# A nanobody against a bacterial SpoVT-AbrB domain-containing protein

The starting design was a nanobody of 118 residues that met its target, a bacterial SpoVT-AbrB domain-containing protein, with all three CDR loops. The structures and binding effects described here were inferred by computation, and none was observed in an experiment. Residues are numbered sequentially along each chain, without an antibody numbering scheme.

Target sequence: MTSLPSKYMEYFAGTGPKEGSLAVDPGWFQLWAPDEIVGLNESYKVSEYAVGFVGFGSSGGGEMLAFDQLARVFMLPFVGMSPQYARLVAESWDEFVAKIEK

Starting nanobody: QVQLVQSGGGLVQAGGSLRLSCAASVRLDDLILMGWYRQAPGKQRELVADILGPGGTFYADSGKGRFTISRDNAKNTVYLQMNRLKPEDTAVYYCHAIEPGGEGGEAWGQGTQVTVSS

A model of the two together, with the target as the first chain:
């Protein structure tokens, strides 16, 4: 299993929003707690259907938010989940956080 | 394939309340999410609300503050409580679920009419 970036762990432990609006697609985000990530990725079969990705959240509109092996942030559909449908959201966790709307 | 059976709905006066129910043929823990869409005549089907396995909820603006989604894992059932109903909430409401996997990983309920009279 691809490990979570340390910056994600630090962010989630802090006071930043774990749910909110994004300035870019998919427009909304809901983060999964780090202790839920392994279990959710197993339940959603992420390693089977989206090789190279670790899911960490959702858009609330049917998209999963995920890190690739370079810790870039992508969105993938839950229906028909596959790397070929992955769309880049941010080049890093820090860039993703910069897109969160207040 | 997951079967979704809806109940609830009907005719209600503006300002009233209704609760929609959707029972799944599998444990809710085996689903990625469940929720409701609605479709009024001449409009596209639109998301109303959904709830994820970890309990995260999402509400579209149309029902935010008036609608509440909840689940009862023991009954494999998700509920949509709709309060302060308006005529513009009139639509066919469809239960929706996504299960893990590739193609064909979503299921829809049979639909139920909600009609809100003025």
């Amino acid at each position: 299993m691809t490990s979570l970036p340390s910056k994600y762990m630090e962010y989630f432990a802090g006071t930043g929003p774990k749910e909110g609006s994004l300035a870019v697609d998919p427009g909304w985000f809901q983060l999964w707690a780090p202790d839920e990530i392994v279990g959710l990725n197993e339940s959603y079969k992420v390693s089977e259907y989206a090789v190279g990705f670790v899911g960490f959240g959702s858009s609330g509109g049917g998209e999963m938010l995920a890190f690739d092996q370079l810790a870039r942030v992508f969105m993938l559909p839950f229906v028909g989940m596959s790397p070929q449908y992955a769309r880049l959201v941010a080049e890093s966790w820090d860039e993703f956080v910069a897109k969160i709307e207040k | 394939q997951v079967q979704l059976v809806q109940s609830g709905g009907g005719l209600v006066q503006a300002g009233g309340s209704l609760r929609l129910s959707c029972a799944a043929s599998v444990r809710l823990d085996d689903l990625i999410l469940m929720g409701w869409y609605r479709q009024a005549p001449g409009k596209q089907r639109e998301l109303v609300a959904d709830i994820l396995g970890p309990g995260g909820t999402f509400y579209a603006d149309s029902g935010k503050g008036r609608f509440t989604i909840s689940r009862d894992n023991a009954k494999n059932t998700v509920y949509l409580q709709m309060n302060r109903l308006k005529p513009e909430d009139t639509a066919v409401y469809y239960c929706h679920a996504i299960e893990p996997g590739g193609e064909g990983g979503e299921a829809w309920g049979q639909g139920t009419q909600v009609t809100v009279s003025s």

In CDR1, I32 lay against the target's Y44 and F78, and L33 also rested on F78. In CDR2, P54 met the target's helical L40, T57 made a backbone hydrogen bond to the target's Q30, and F58 covered the target's W28 and G60. From CDR3, I98 reached the target's loop residues F78 and V79, P100 sat against the target's Y44 and K45, and E106 leaned on V79. This design was the initial running best.

## 1. F58Y

The F58Y mutant ranked about level with the starting design, which remained the running best. Tyrosine lay against the target's W28 and G60 just as phenylalanine had. The substitution preserved the flat aromatic ring, and the added hydroxyl brought no evident gain or penalty.

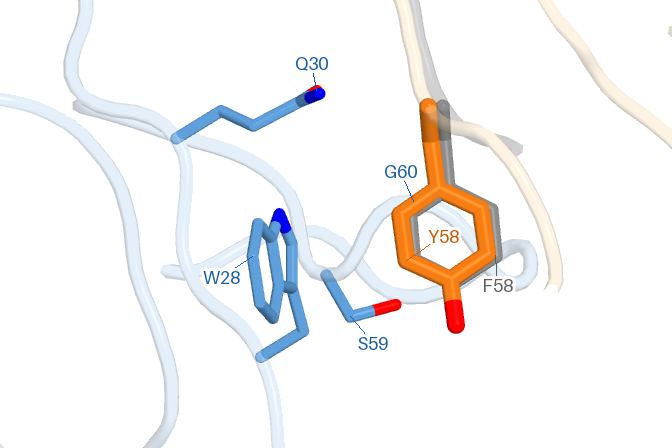
F58Y is shown with the old side chain in gray, the new one in orange, and target residues W28, Q30, S59 and G60 in blue. Only one of the repeated predictions is pictured each time, with dashes for its possible hydrogen bonds; a bond that most other predictions lack is treated as absent in the text.

## 2. I98F and G101V

Combining I98F with G101V gave a mutant that ranked far lower, and it could not be placed reliably on the target. The binder's I98 had fitted against the target's F78 and V79, while G101 had grazed the target's Y49, F78, G80 and M81. Both substitutions added bulk near the same target loop, so crowding was plausible, but their effects could not be separated.

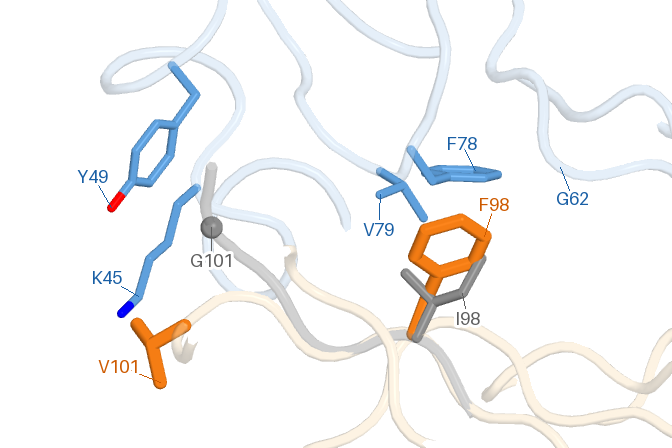
I98F and G101V are overlaid on the earlier pose, near target residues Y49, F78 and V79.

## 3. G102L

G102L ranked far below the running best. The CDR3 glycine had made only glancing contact with the target's Y49 and G80, yet with leucine there the binding geometry became uncertain. Glycine can adopt backbone angles that other residues resist and can approach a surface closely, so it may matter even where it touches little.

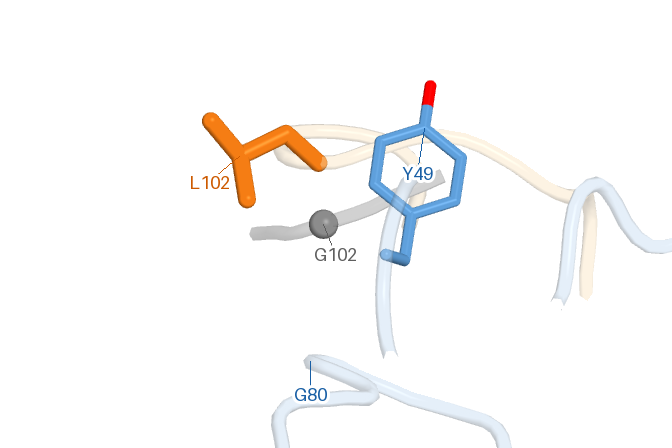
G102L is shown beside target residues Y49 and G80.

## 4. F58Q

With F58Q, the mutant ranked much lower, and no dependable arrangement of the complex emerged. A flexible polar amide replaced the ring that had covered the target's W28 and G60. An indole and an exposed glycine backbone offer fairly flat surfaces, which glutamine probably matched poorly.

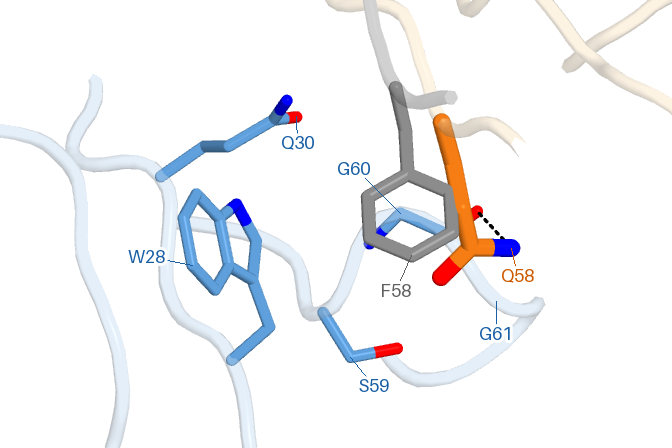
F58Q is shown among target residues W28, Q30, G60 and G61.

## 5. L33F and F58M

The pair L33F and F58M ranked far lower and left the nanobody's placement unresolved. Phenylalanine enlarged the CDR1 side chain that had rested on the target's F78. Methionine kept a hydrophobic group at the position facing the target's W28 and G60, but gave up the ring. Either change could have been responsible.

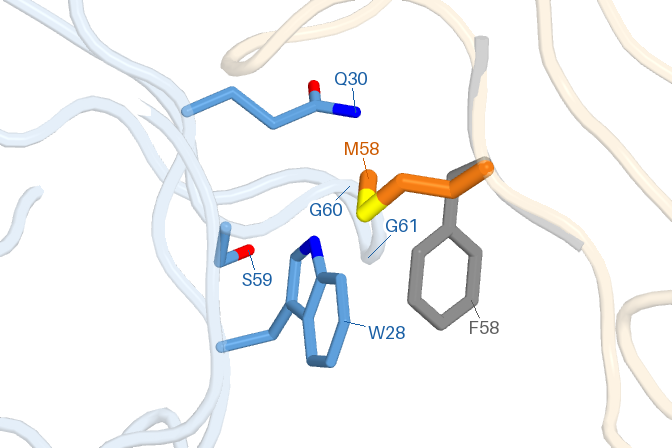
F58M is overlaid on the earlier pose, near target residues W28, Q30 and G60.

## 6. G101N

On its own, G101N ranked well below the running best. The glycine had skimmed the target's Y49, F78, G80 and M81, whereas the asparagine mutant had no trustworthy bound position. Even a modest polar side chain was costly, suggesting that this part of CDR3 needed glycine's small size or backbone freedom.

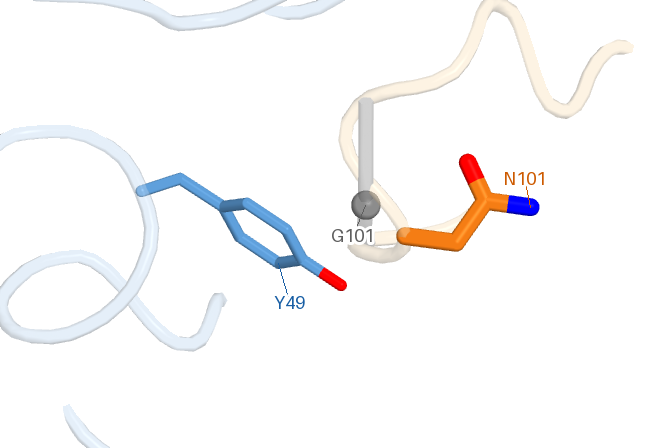
G101N is shown next to the target's Y49.

## 7. P100V and E106R

Introducing P100V and E106R together produced a much lower-ranking mutant whose docking was uncertain. The binder's P100 had sat against the target's Y44 and K45, and E106 against the target's V79. Valine removed proline's restraint on the backbone, while arginine reversed a charge. Neither substitution was tested alone, so the cause stayed open.

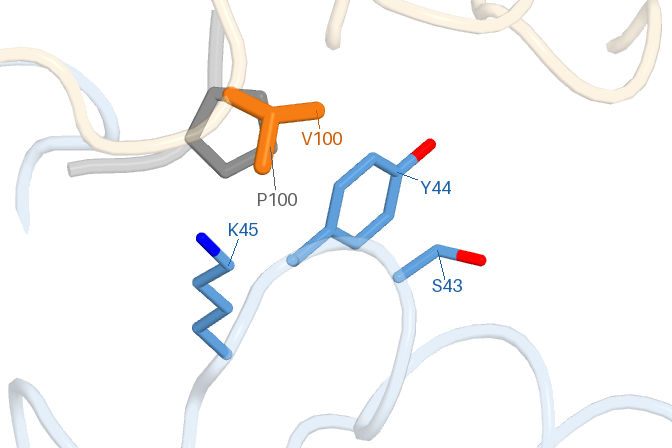
P100V is shown with target residues S43, Y44 and K45.

## 8. G53L and G102L

The mutant carrying G53L and G102L also ranked far lower, with no reliable model of the bound state. In CDR2, G53 had only brushed the target's Y44, and in CDR3, G102 had lain near the target's Y49 and G80. Because G102L alone had already caused a large drop, this result said little about position 53.

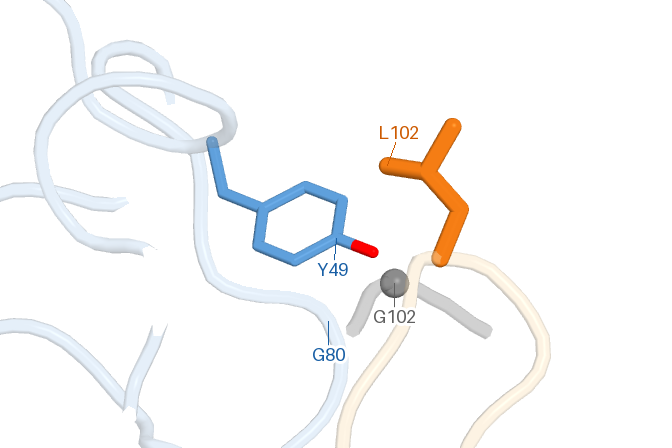
G102L from this pair is shown near target residues Y49 and G80.

## 9. L33V

L33V ranked far lower, and the nanobody no longer settled convincingly on the target. Leucine had reached the target's F78. Valine is also hydrophobic, but it is shorter and branches closer to the backbone, so it may have fallen short of that ring or disturbed the shape of CDR1.

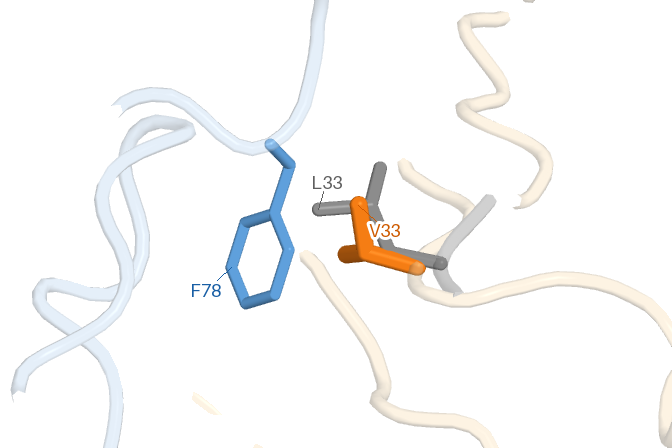
L33V is shown beside the target's F78.

## 10. G102S

The substitution G102S ranked a long way below the running best. Serine added only a small side chain where glycine had lightly touched the target's Y49 and G80, yet the complex again became ill defined. Since serine and leucine both fared badly, the loss of glycine itself seemed a likelier cause than the particular replacement.

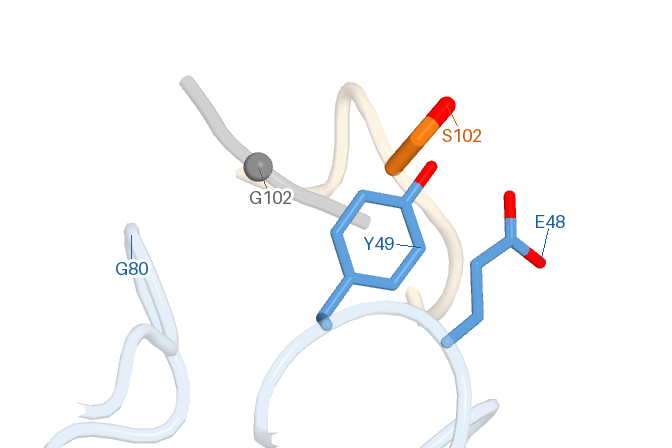
G102S is overlaid on the earlier pose, near target residues E48, Y49 and G80.

## 11. F58L

F58L ranked much lower and yielded no credible docking. Leucine retained hydrophobic character at the position facing the target's W28 and G60, but offered a branched surface in place of a planar one. Set beside the tolerated tyrosine, this suggested that the site needed an aromatic ring as well as hydrophobicity.

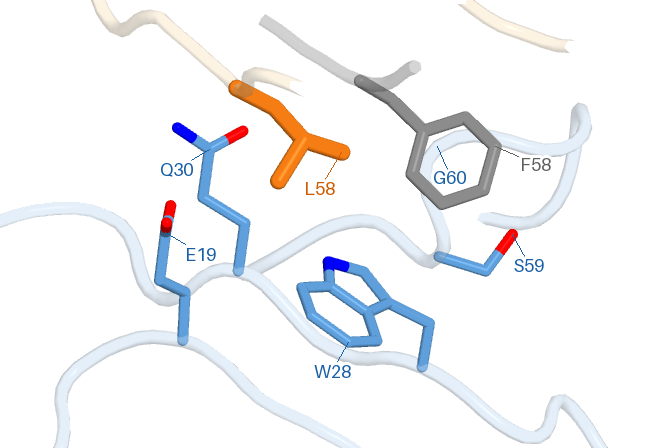
F58L is shown with target residues E19, W28, Q30 and G60.

## 12. I98K and G101K

A mutant with two new lysines, I98K and G101K, ranked far lower, and its orientation on the target was undetermined. The first put a charge where isoleucine had met the target's nonpolar F78 and V79. The second replaced the glycine skimming the same target loop. Burying a charge is generally costly, although the G101N result suggested that losing this glycine could have been enough.

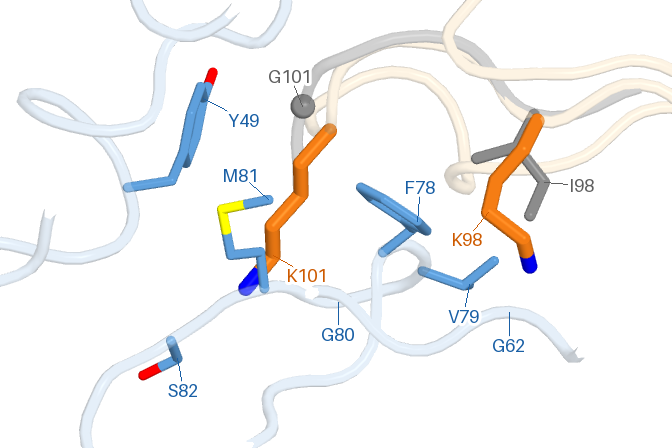
I98K and G101K are overlaid on the earlier pose, near target residues Y49, F78, V79, G80 and M81.

## 13. L52M

L52M ranked higher than the starting design and became the running best. The CDR2 leucine had made only marginal contact with the target's Q30, W32 and S58. Methionine nestled against the target's Y44, S58 and F78, joining the binder's I32 on the two aromatic rings. Its longer, unbranched side chain probably reached space that leucine could not, and its polarizable sulfur suits aromatic neighbors. In this model, the binder's G102 also formed backbone-to-backbone hydrogen bonds with the target's G80 and M81.

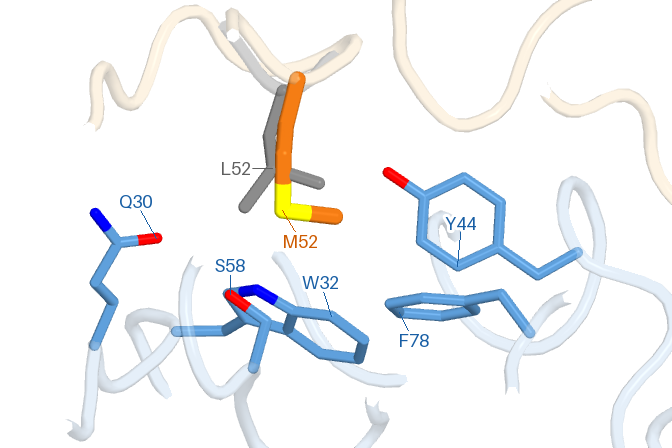
L52M is shown among target residues Q30, W32, Y44, S58 and F78.

## 14. P100L and G102H

Added to the L52M design, P100L and G102H ranked far lower and left the binding mode in doubt. Leucine replaced the proline lying against the target's Y44 and K45, and histidine replaced the glycine whose backbone bonded to the target's G80 and M81. Given the earlier results at position 102, the drop could not be assigned to the loss of proline.

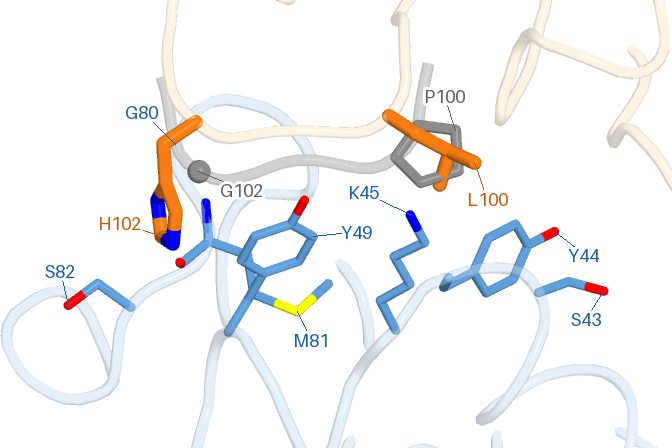
P100L and G102H are shown with target residues Y44, K45, Y49, G80 and M81.

## 15. F58N

F58N fell far below the running best in rank, and its placement was unreliable. Asparagine is short and polar, with little surface to lay over the target's W28 and G60. The apparent need for a ring thus persisted with the binder's M52 in place.

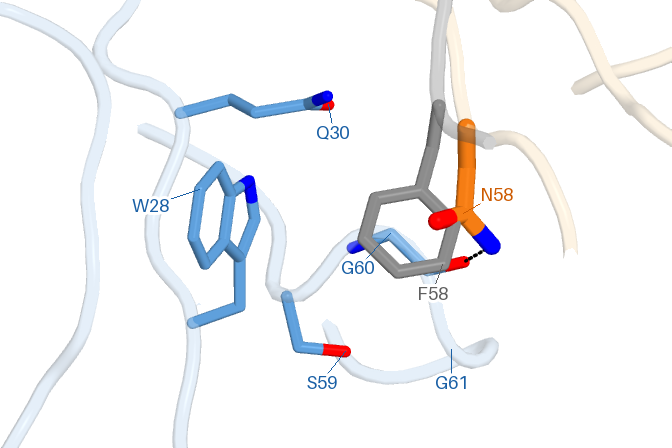
F58N is shown near target residues W28, Q30, G60 and G61.

## 16. G102E

With G102E, the mutant ranked much lower and lacked a well-defined position on the target. Glutamate could in principle make the same backbone hydrogen bonds to the target's G80 and M81 as glycine had. Its side chain may, however, have prevented the close approach or loop conformation that those bonds required.

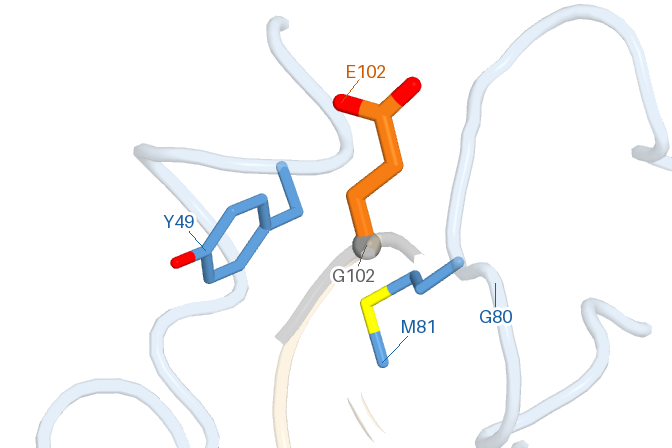
G102E is shown beside target residues Y49, G80 and M81.

## 17. F58L and G102T

Together, F58L and G102T ranked far lower, and no convincing complex was obtained. The mutant lost both the ring facing the target's W28 and G60 and the glycine bonded to the target's G80 and M81. F58L alone had caused a large drop in the starting design, so threonine's own effect remained unknown.

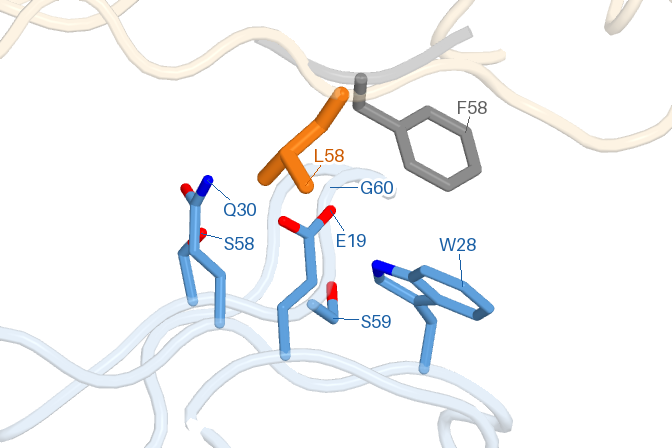
F58L from this pair is shown with target residues W28, Q30, S58 and G60.

## 18. G53F and G56R

The combination of G53F and G56R ranked far higher and became the running best, with L52M retained. The binder's G56 had made no consistent contact, whereas arginine lay along the target's Q30 and formed a salt bridge with the target's helical E36. Its long aliphatic stem and positive tip suited these two roles.

At binder position 53, a faint touch on the target's Y44 became a backbone hydrogen bond. The phenylalanine ring cannot supply such a bond, so it may have acted by reshaping CDR2. The binder's P54 meanwhile lost its contact with the target's L40. As the substitutions arrived together, neither could be credited alone.

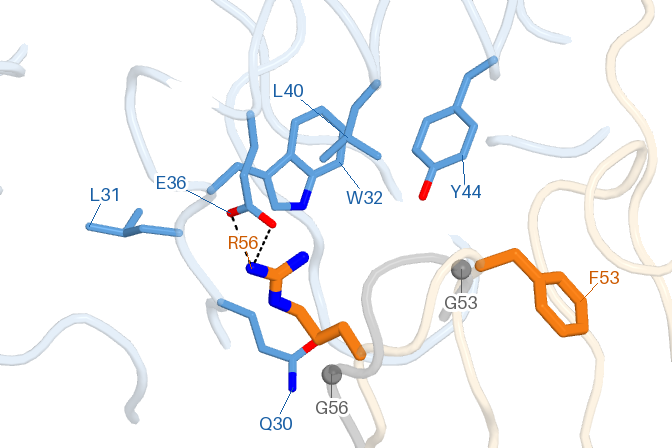
G53F and G56R are shown with target residues Q30, W32, E36, L40 and Y44.

## 19. G102R

G102R ranked far lower than the new running best and was not kept. In that design, G102 once more made only light contact with the target's Y49 and G80. Arginine did settle against Y49, but the binder's R56 lost its contact with the target's Q30. The new contact may have come at the price of a shifted fit, although these changes did not fully explain so large a drop.

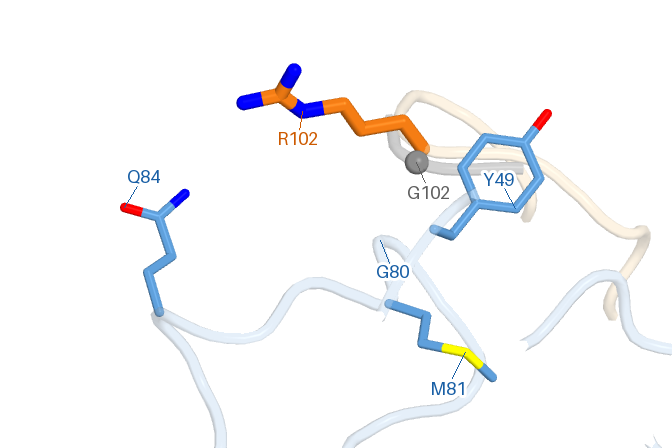
G102R is shown with target residues Y49, G80, M81 and Q84.

## The final design

The best design overall was mutant 18, which carried L52M, G53F and G56R, all in CDR2. It ranked far higher than the starting design, and its interface was predicted with confidence.

Final nanobody: QVQLVQSGGGLVQAGGSLRLSCAASVRLDDLILMGWYRQAPGKQRELVADIMFPGRTFYADSGKGRFTISRDNAKNTVYLQMNRLKPEDTAVYYCHAIEPGGEGGEAWGQGTQVTVSS

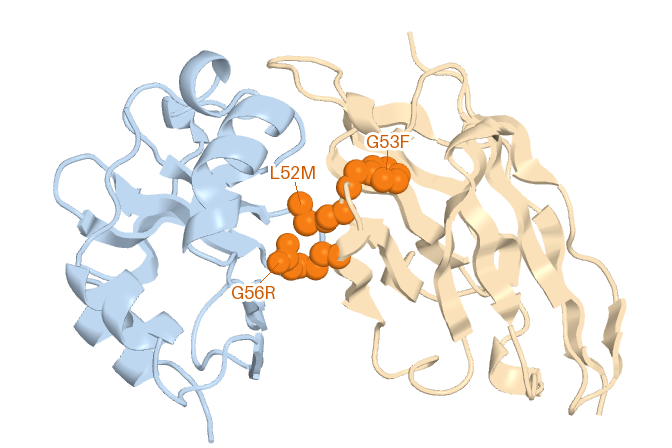
The final complex is shown with the target in pale blue, the nanobody in pale orange, and the substituted side chains as orange spheres.

## What the predictions favored for this target

The predictions favored nonpolar side chains around the target's Y44, F78 and V79. The binder's I32, M52, I98 and P100 supplied them, with methionine preferred to leucine at position 52, and the binder's E106 also rested against V79. Positions 98, 100 and 106 changed only in paired substitutions, so their individual requirements were not established.

Across the target's W28 and G60, the models favored an aromatic ring at binder position 58, with phenylalanine and tyrosine about equal. Nearby, the binder's T57 kept its backbone hydrogen bond to the target's Q30. The largest predicted gain came from pairing F53, whose backbone bonded to the target's Y44, with R56, whose positive charge reached the target's E36.

The changes to avoid, on these predictions, were a nonaromatic residue at binder position 58, shortening L33 to valine, and replacing G101 or G102. Those CDR3 glycines looked like spare room beside the target's Y49 and G80, yet every mutant that gave either a side chain ranked far lower.